Designing a minibinder against a Sphingobacterium DUF1508 domain-containing protein

Target sequence: MGIFEITLTKYGEYQFQLIADNGQVILNSECYITKENCLNSIASIRRNAKDDTKIKCRAISGKLYFELTGDNGQIVGSGLKYESLASLINAIEFVRSFSETALINDRTL

Starting binder sequence: NKKKKILELKEKIYEGIDEPSDDGPSSFLGLSKVIFDELLDLLEEMLEAVEEDDEDDDEEIKELKEQIKEDLKVLRKFKKRFKKKQ

A model of the two together, with the target as the first chain:
């Protein structure tokens, strides 16, 4: 089970993380000037989580990560950098399995 | 020599991840089925290389062996899910 957690940066911008039950961060968002755009990106992830064409795996500097794209091809979130194929795939599976139903914890209210 | 062979195989795996196939309509976690099967083959080859002549293995290689086994477990489990969608 997962939770989208919305926070403010020290510069007053909105961001979210998808967080697993054990407190592990699975996905980090871009920063958004408005809460509306932040919420739209969460909605986009919920719609597209099972669409394999919106996931791109990358390898850089001996580490692995993934990027999620939205309907317009912009990156809406990215995973952490992973040391192994197992951790990369498990993180992607979490996004696919739990993003649609994850609740929103809006910590900016 | 053993560490060098393992490093070469790891580089092939990362190359396959960073270069997804254009010819597969059945993308799977952002990877084509062909690339996914190739990753399994490379991981099995890495495991064979790591298990070869293991009497002198240091702690670093033993940890790598366990990581390769975990990678295989996860990819094989995921491959079973792909079959269930049929």
């Amino acid at each position: 089970m997962g939770i989208f957690e919305i926070t403010l940066t020290k510069y007053g911008e909105y961001q979210f993380q998808l967080i697993a039950d054990n407190g592990q961060v699975i996905l980090n968002s871009e920063c958004y000037i408005t809460k509306e755009n932040c919420l739209n990106s969460i909605a986009s992830i919920r719609r597209n989580a099972k669409d394999d064409t919106k996931i791109k795996c990358r390898a850089i500097s001996g580490k692995l990560y993934f990027e999620l794209t939205g309907d317009n091809g912009q990156i809406v979130g990215s995973g952490l950098k992973y040391e192994s194929l197992a951790s990369l795939i498990n993180a992607i599976e979490f996004v696919r399995s739990f993003s649609e139903t994850a609740l929103i914890n809006d910590r900016t209210l | 020599n053993k560490k060098k062979k393992i490093l070469e195989l790891k580089e092939k795996i990362y190359e396959g991840i960073d270069e997804p196939s254009d010819d597969g309509p059945s993308s799977f976690l952002g990877l084509s089925k062909v690339i996914f099967d190739e990753l399994l083959d490379l991981l099995e080859e890495m495991l064979e290389a790591v298990e070869e002549d293991d009497e002198d293995d240091d702690e670093e290689i033993k940890e790598l062996k366990e990581q390769i086994k975990e990678d295989l477990k996860v990819l094989r489990k995921f491959k079973k899910r792909f079959k269930k969608k049929q």

All structures and binding effects here are computed, not measured, and may be mistaken.

Mutant 1. Is the binder with Asp71 to Tyr predicted to bind more poorly than the working design, initially the starting sequence? Result: Yes, far more poorly. Asp71, in helix 3, lies against target Leu85 and hydrogen-bonds to the backbone of target Ala86. The mutant has no reliable pose, perhaps because a bulky ring cannot replace a short carboxylate there.

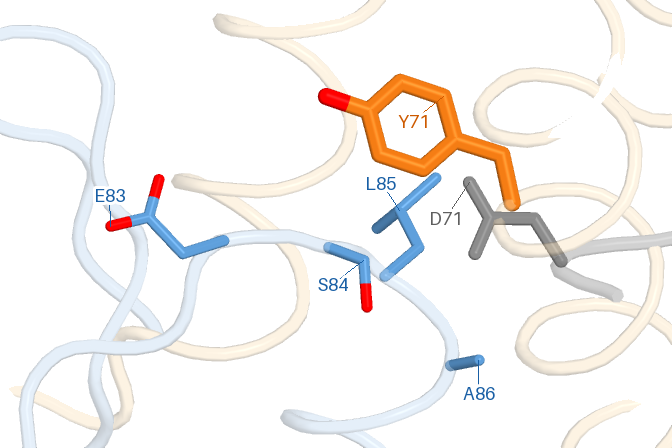
Asp71 to Tyr overlaid on the earlier pose near target Ser84, Leu85 and Ala86, with the old side chain gray, the new one orange and target residues blue. Only one of the repeated predictions is pictured each time, with dashes for its possible hydrogen bonds; the description keeps to bonds found in a majority of the models.

Mutant 2. What are Tyr14 to Asn and Val74 to Trp likely to do to binding? Result: Likely diminish it. Tyr14, in helix 1, covers target Ala59, Gly62 and Leu64 and hydrogen-bonds to the Gly62 backbone; Asn makes no lasting contact. In helix 3, position 74 trades target Ala86 for Leu85 while keeping Ile89. The binder docks differently, and either mutation could be responsible.

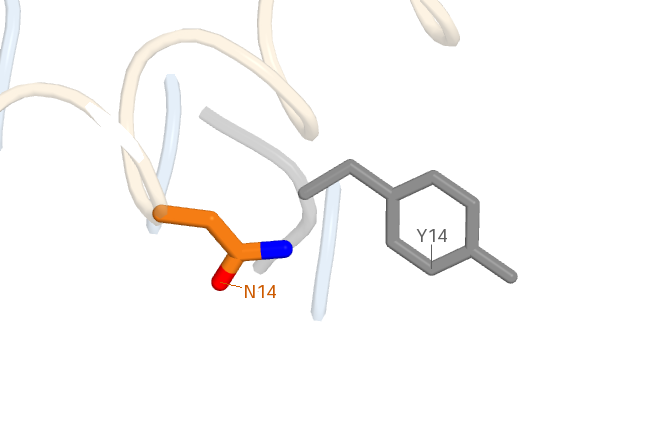
Tyr14 to Asn, with the old binder overlaid on the new pose and no target residue near enough to draw.

Mutant 3. What happens to predicted binding if we go with Tyr14 to Lys and Glu70 to Leu? Result: It gets weaker, and the docking becomes uncertain. Glu70, in helix 3, only grazes target Ala86, so the likelier cause is replacing the ring at 14 with a flexible, charged chain over a largely nonpolar patch.

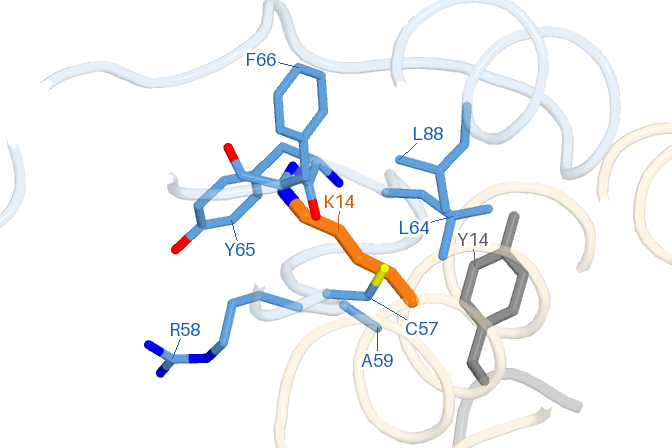
Tyr14 to Lys overlaid on the earlier pose, near target Arg58, Ala59 and Leu64.

Mutant 4. Is the Arg81 to Met mutant a poorer predicted binder than the working design? Result: Yes, much poorer. Arg81, in helix 3, forms a salt bridge with target Glu93. Neutral Met cannot, which may be why no dependable pose emerges.

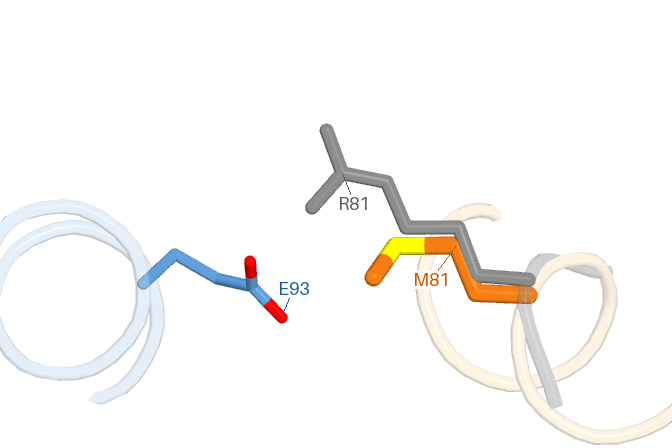
Arg81 to Met overlaid on the earlier pose, beside target Glu93.

Mutant 5. What's Leu75 to Gln likely to do to binding? Result: Likely diminish it sharply. Leu75, in helix 3, rests on target Ile89, and the mutant finds no settled placement. A polar amide is probably costly to bury against this hydrophobic side chain.

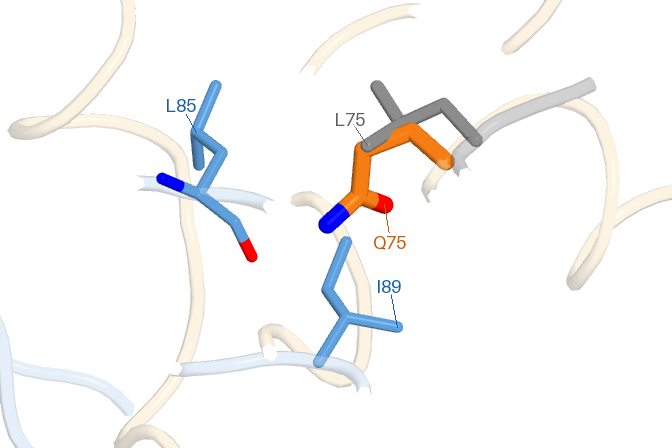
Leu75 to Gln overlaid on the earlier pose, near target Leu85 and Ile89.

Mutant 6. What happens to predicted binding with Leu29 to Met and Asp71 to Trp? Result: It weakens, with no trustworthy pose. Leu29, in helix 2, touches target Ile92 and Arg96, and its backbone hydrogen-bonds to target Asp52. Met is a mild substitution, so suspicion falls on a second large ring at 71, though this pair cannot prove it.

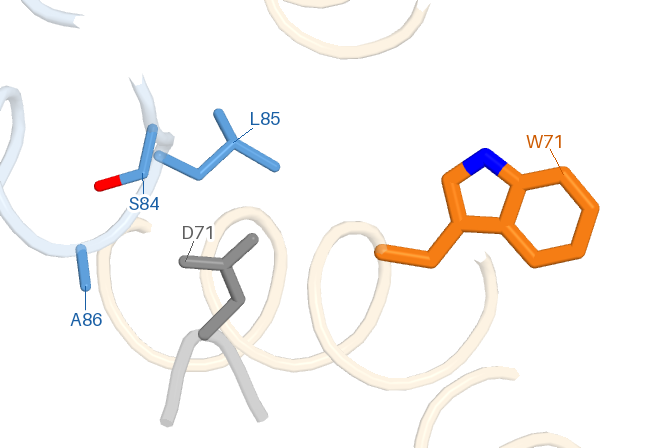
Asp71 to Trp overlaid on the earlier pose, near target Ser84, Leu85 and Ala86.

Mutant 7. Is the Asp18 to Ala mutant expected to bind more poorly than the working design? Result: Yes, more poorly. Asp18, in helix 1, makes a salt bridge with target Arg58 and a hydrogen bond to the backbone of target Ala59. A methyl group offers neither, plausibly explaining why the pose becomes uncertain.

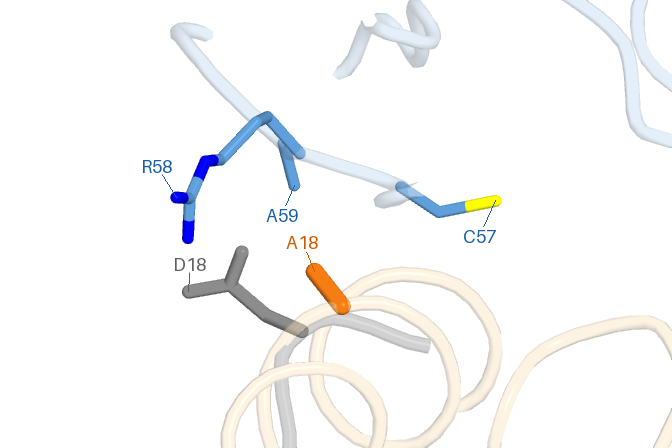
Asp18 to Ala, with target Cys57, Arg58 and Ala59.

Mutant 8. What's Ser27 to Thr likely to do to binding? Result: Likely nothing much. This loop residue just brushes target Asp52 before and after, so the extra methyl seems to have little to act on. Binder Asp18 gains contact with target Ala59, but the mutation is not kept.

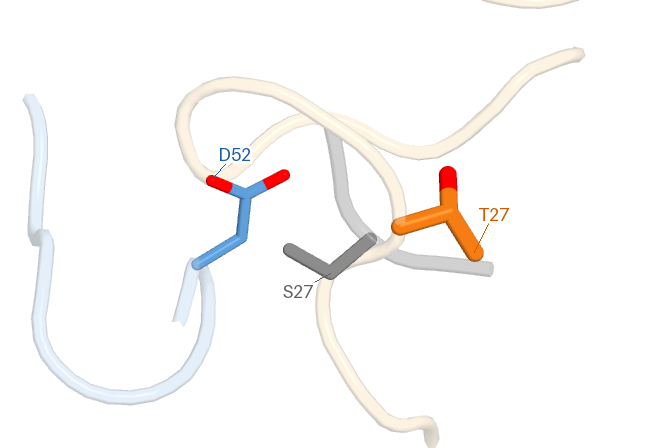
Ser27 to Thr, beside target Asp52.

Mutant 9. What happens to predicted binding if we make Tyr14 to Phe and Ile17 to Thr? Result: It gets weaker, and the placement is unreliable. Ile17, in helix 1, sits against target Cys57, Leu64 and Leu85, a greasy surface that smaller, polar Thr should suit less well. Phe keeps the ring at 14 but lacks the hydroxyl. The two effects cannot be separated here.

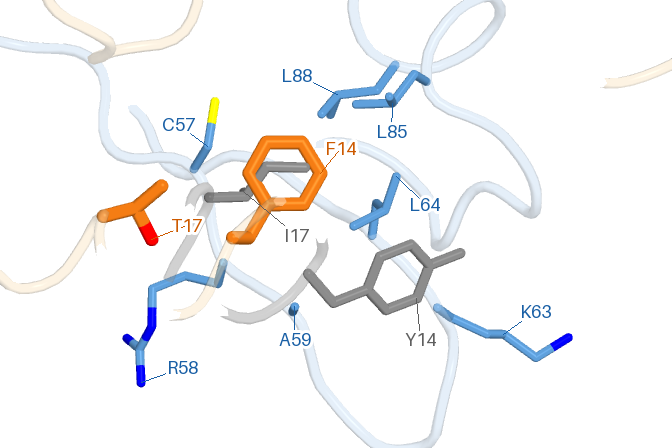
Tyr14 to Phe and Ile17 to Thr overlaid on the earlier pose, near target Cys57, Ala59, Leu64 and Leu85.

Mutant 10. Is the mutant with Leu29 to Glu and Lys33 to Ala a poorer predicted binder than the working design? Result: No, about equivalent, and it is not kept. The pose shifts, and position 29 leaves target Ile92 and Arg96 for Asp52 and Thr53. It still hydrogen-bonds to Asp52 through its backbone, which may explain the tolerance. Position 33, also in helix 2, has no consistent target contact either way.

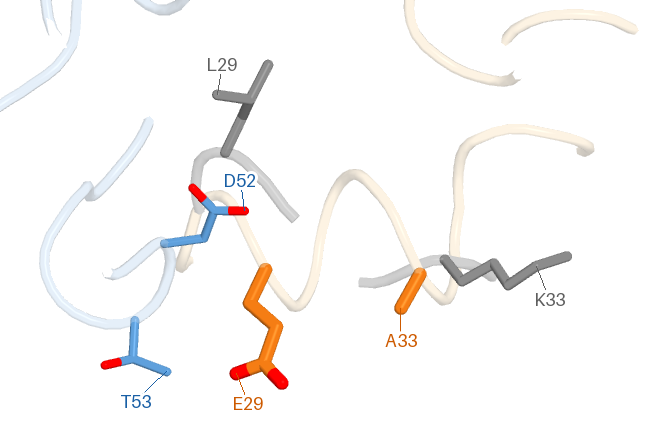
Leu29 to Glu and Lys33 to Ala, with target Asp52 and Thr53 and the old binder overlaid on the new pose.

Mutant 11. What's Asp18 to Met likely to do to binding? Result: Likely diminish it. Met spreads across target Cys57, Arg58, Ala59 and Leu64, but the salt bridge and hydrogen bond are gone. The binder shifts, moving its Tyr14 from target Ala59 and Gly62 to Leu85. Added packing apparently cannot replace the polar anchor.

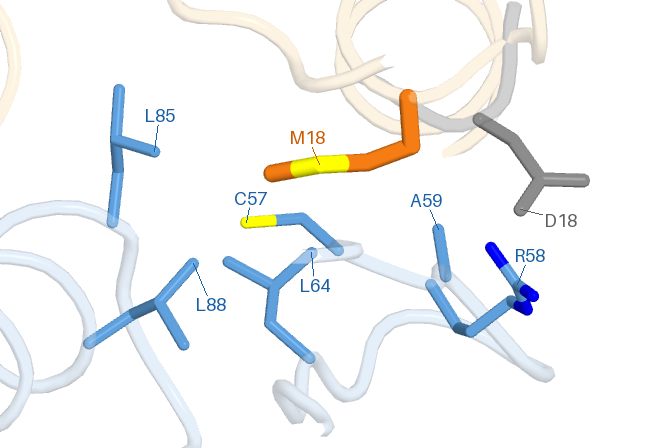
Asp18 to Met, with target Cys57, Arg58, Ala59 and Leu64.

Mutant 12. What happens to predicted binding if we go with Leu29 to Phe? Result: Nothing really; it's roughly unchanged, and Leu stays. Phe keeps target Ile92 and Arg96 and reaches Ile89, but the backbone hydrogen bond to target Asp52 is lost. Gain and loss may cancel.

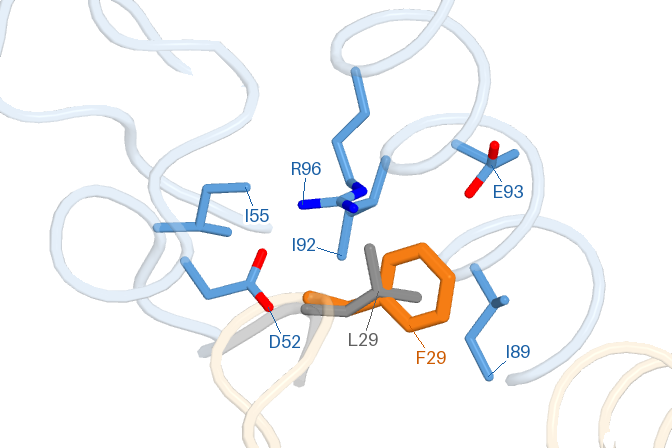
Leu29 to Phe, with target Asp52, Ile89, Ile92 and Arg96.

Mutant 13. Is the mutant with Ile13 to Trp and Tyr14 to Leu predicted to bind more poorly than the working design? Result: Yes, more poorly. In helix 1, Trp13 adds target Leu64 to the existing Leu85 contact, but Leu14 scarcely reaches the patch Tyr covered. Binder Ile17 also loses target Leu85. This hints that 14 needs a ring, although Trp13 may share the blame.

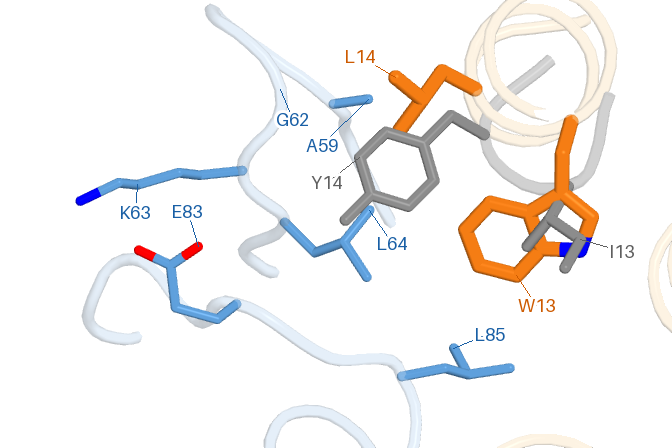
Ile13 to Trp and Tyr14 to Leu, with target Ala59, Gly62, Leu64 and Leu85.

Mutant 14. What's Gly30 to His likely to do to binding? Result: Likely enhance it, and this becomes the working design. Gly30, in helix 2, skims target Asp52 and Ile55, while His holds no regular contact. Elsewhere, binder Tyr14, Asp18 and Pro25 gain contact with target Lys63, Ala59 and Arg58, respectively, and binder Leu29 loses its earlier contacts. The benefit looks indirect, perhaps because replacing flexible Gly reshapes the nearby backbone.

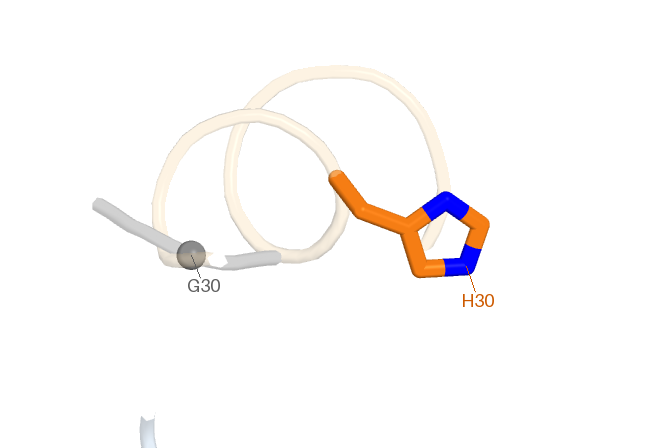
Gly30 to His, with the old binder overlaid on the new pose and no target residue within drawing range.

Mutant 15. What happens to predicted binding with Phe78 to Glu? Result: It gets far weaker, and no convincing pose remains. Phe78, in helix 3, lies across target Ile89 and Glu93. Glu probably both forfeits hydrophobic packing and repels the target's carboxylate.

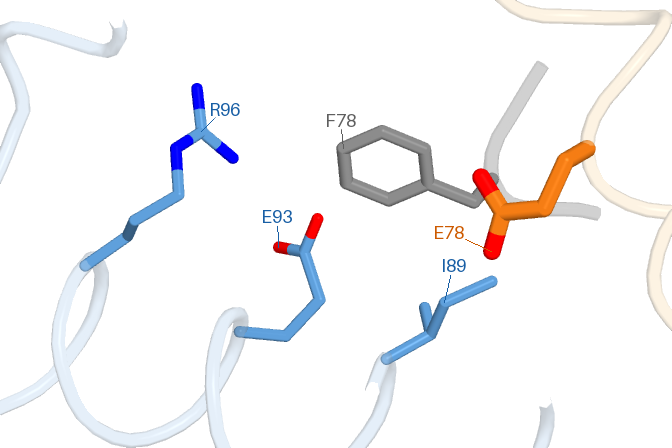
Phe78 to Glu, with target Ile89, Glu93 and Arg96.

Mutant 16. Is the mutant with Tyr14 to Phe and Phe28 to Val a poorer predicted binder than the working design? Result: No, a better one, and both mutations are carried forward. Phe14 covers the same patch as Tyr, without the hydrogen bond to target Gly62. Val28, in helix 2, retains packing and backbone hydrogen bonds with target Asp52 and Ile55 but gives up Cys57, Ile89, Ile92 and Arg96. Binder Ser27, Leu75 and Phe82 gain contacts, while Ile13, Ile17 and Leu43 leave target Leu85. A smaller residue at 28 may let the binder settle differently, but neither mutation can be credited alone.

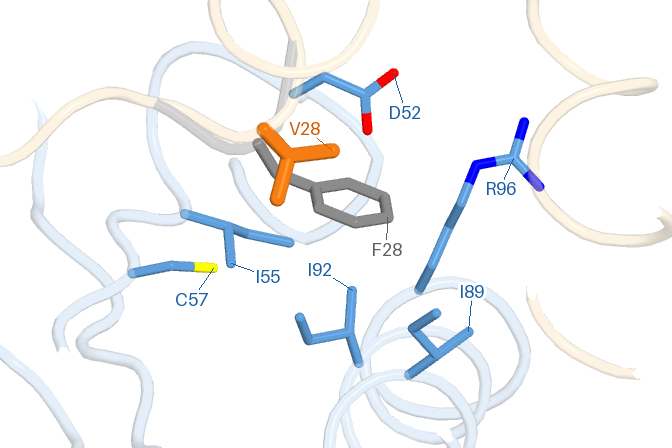
Phe28 to Val, with target Asp52, Ile55, Cys57, Ile89, Ile92 and Arg96.

Mutant 17. What's Ser27 to Val likely to do to binding? Result: Likely diminish it greatly. Ser27 now nestles against target Thr53 and Lys56, whereas Val moves to Cys57. Binder Ser26 loses its backbone hydrogen bond with Cys57, and binder Pro25 and Phe14 lose target Arg58 and Ala59, respectively. Similarly shaped Thr was tolerated earlier, so the missing hydroxyl or the loop's now closer fit may be the cause.

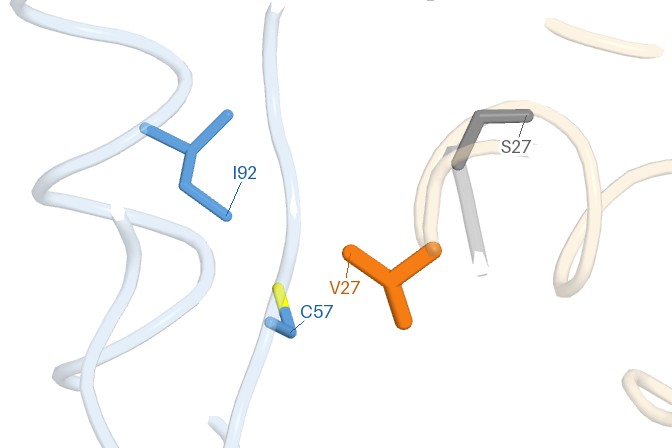
Ser27 to Val, with target Cys57 and Ile92 and the old binder overlaid on the new pose.

Mutant 18. What happens to predicted binding if we go with Asp18 to Glu and Pro25 to Gly? Result: It gets much weaker. Glu18 keeps its charge and its hydrogen bond to target Ala59, yet loses the salt bridge with Arg58. In the loop, Pro25 leans on that same arginine, which Gly hardly reaches. Both mutations loosen contact with Arg58, and Gly may also make the loop floppier.

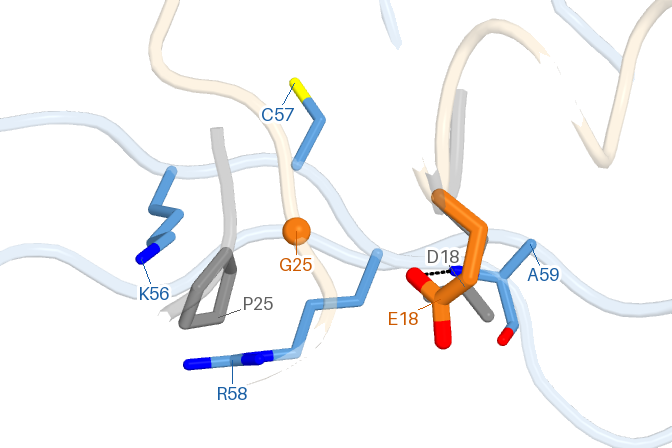
Asp18 to Glu and Pro25 to Gly, with target Lys56, Cys57, Arg58 and Ala59.

The best design overall is mutant 16, carrying Tyr14 to Phe, Phe28 to Val and Gly30 to His. It is predicted to bind far better than the starting design, with a confidently modelled interface.

Final binder sequence: NKKKKILELKEKIFEGIDEPSDDGPSSVLHLSKVIFDELLDLLEEMLEAVEEDDEDDDEEIKELKEQIKEDLKVLRKFKKRFKKKQ

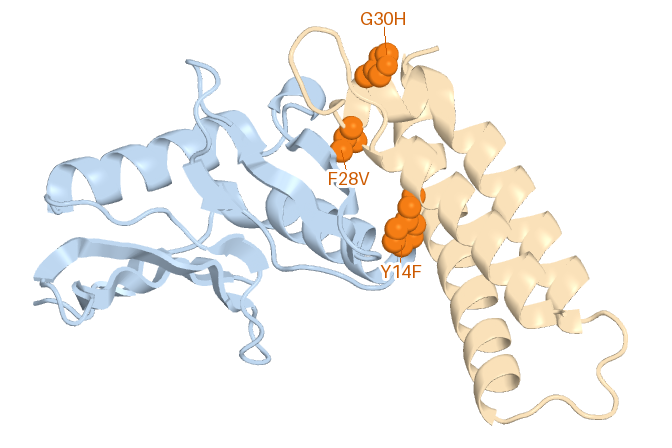
The final complex, with the target pale blue, the binder pale orange and side chains that differ from the start as orange spheres.

What does this target want from a binder? Around its Arg58 to Leu64 stretch, the predictions favor an aromatic ring at binder position 14, hydrophobic Ile at 17 and Asp at 18, paired with target Arg58. Along target Asp52 to Arg58, they favor backbone hydrogen bonds from binder residues 26, 28 and 29, supported by Pro25, Ser27 and, in the final combination, Val28. His is preferred to Gly at 30, and 29 tolerated varied side chains in the starting design.

Against the target helix spanning Leu85 to Glu93, the predictions favor binder Asp71 bonding to the backbone, nonpolar Val74, Leu75 and Phe78 around target Ile89, and Arg81 opposite target Glu93. They disfavor large rings at 71, polar or acidic side chains at 75 and 78, Val at 27, and loss of either salt bridge, though several other preferences above rest only on paired mutations.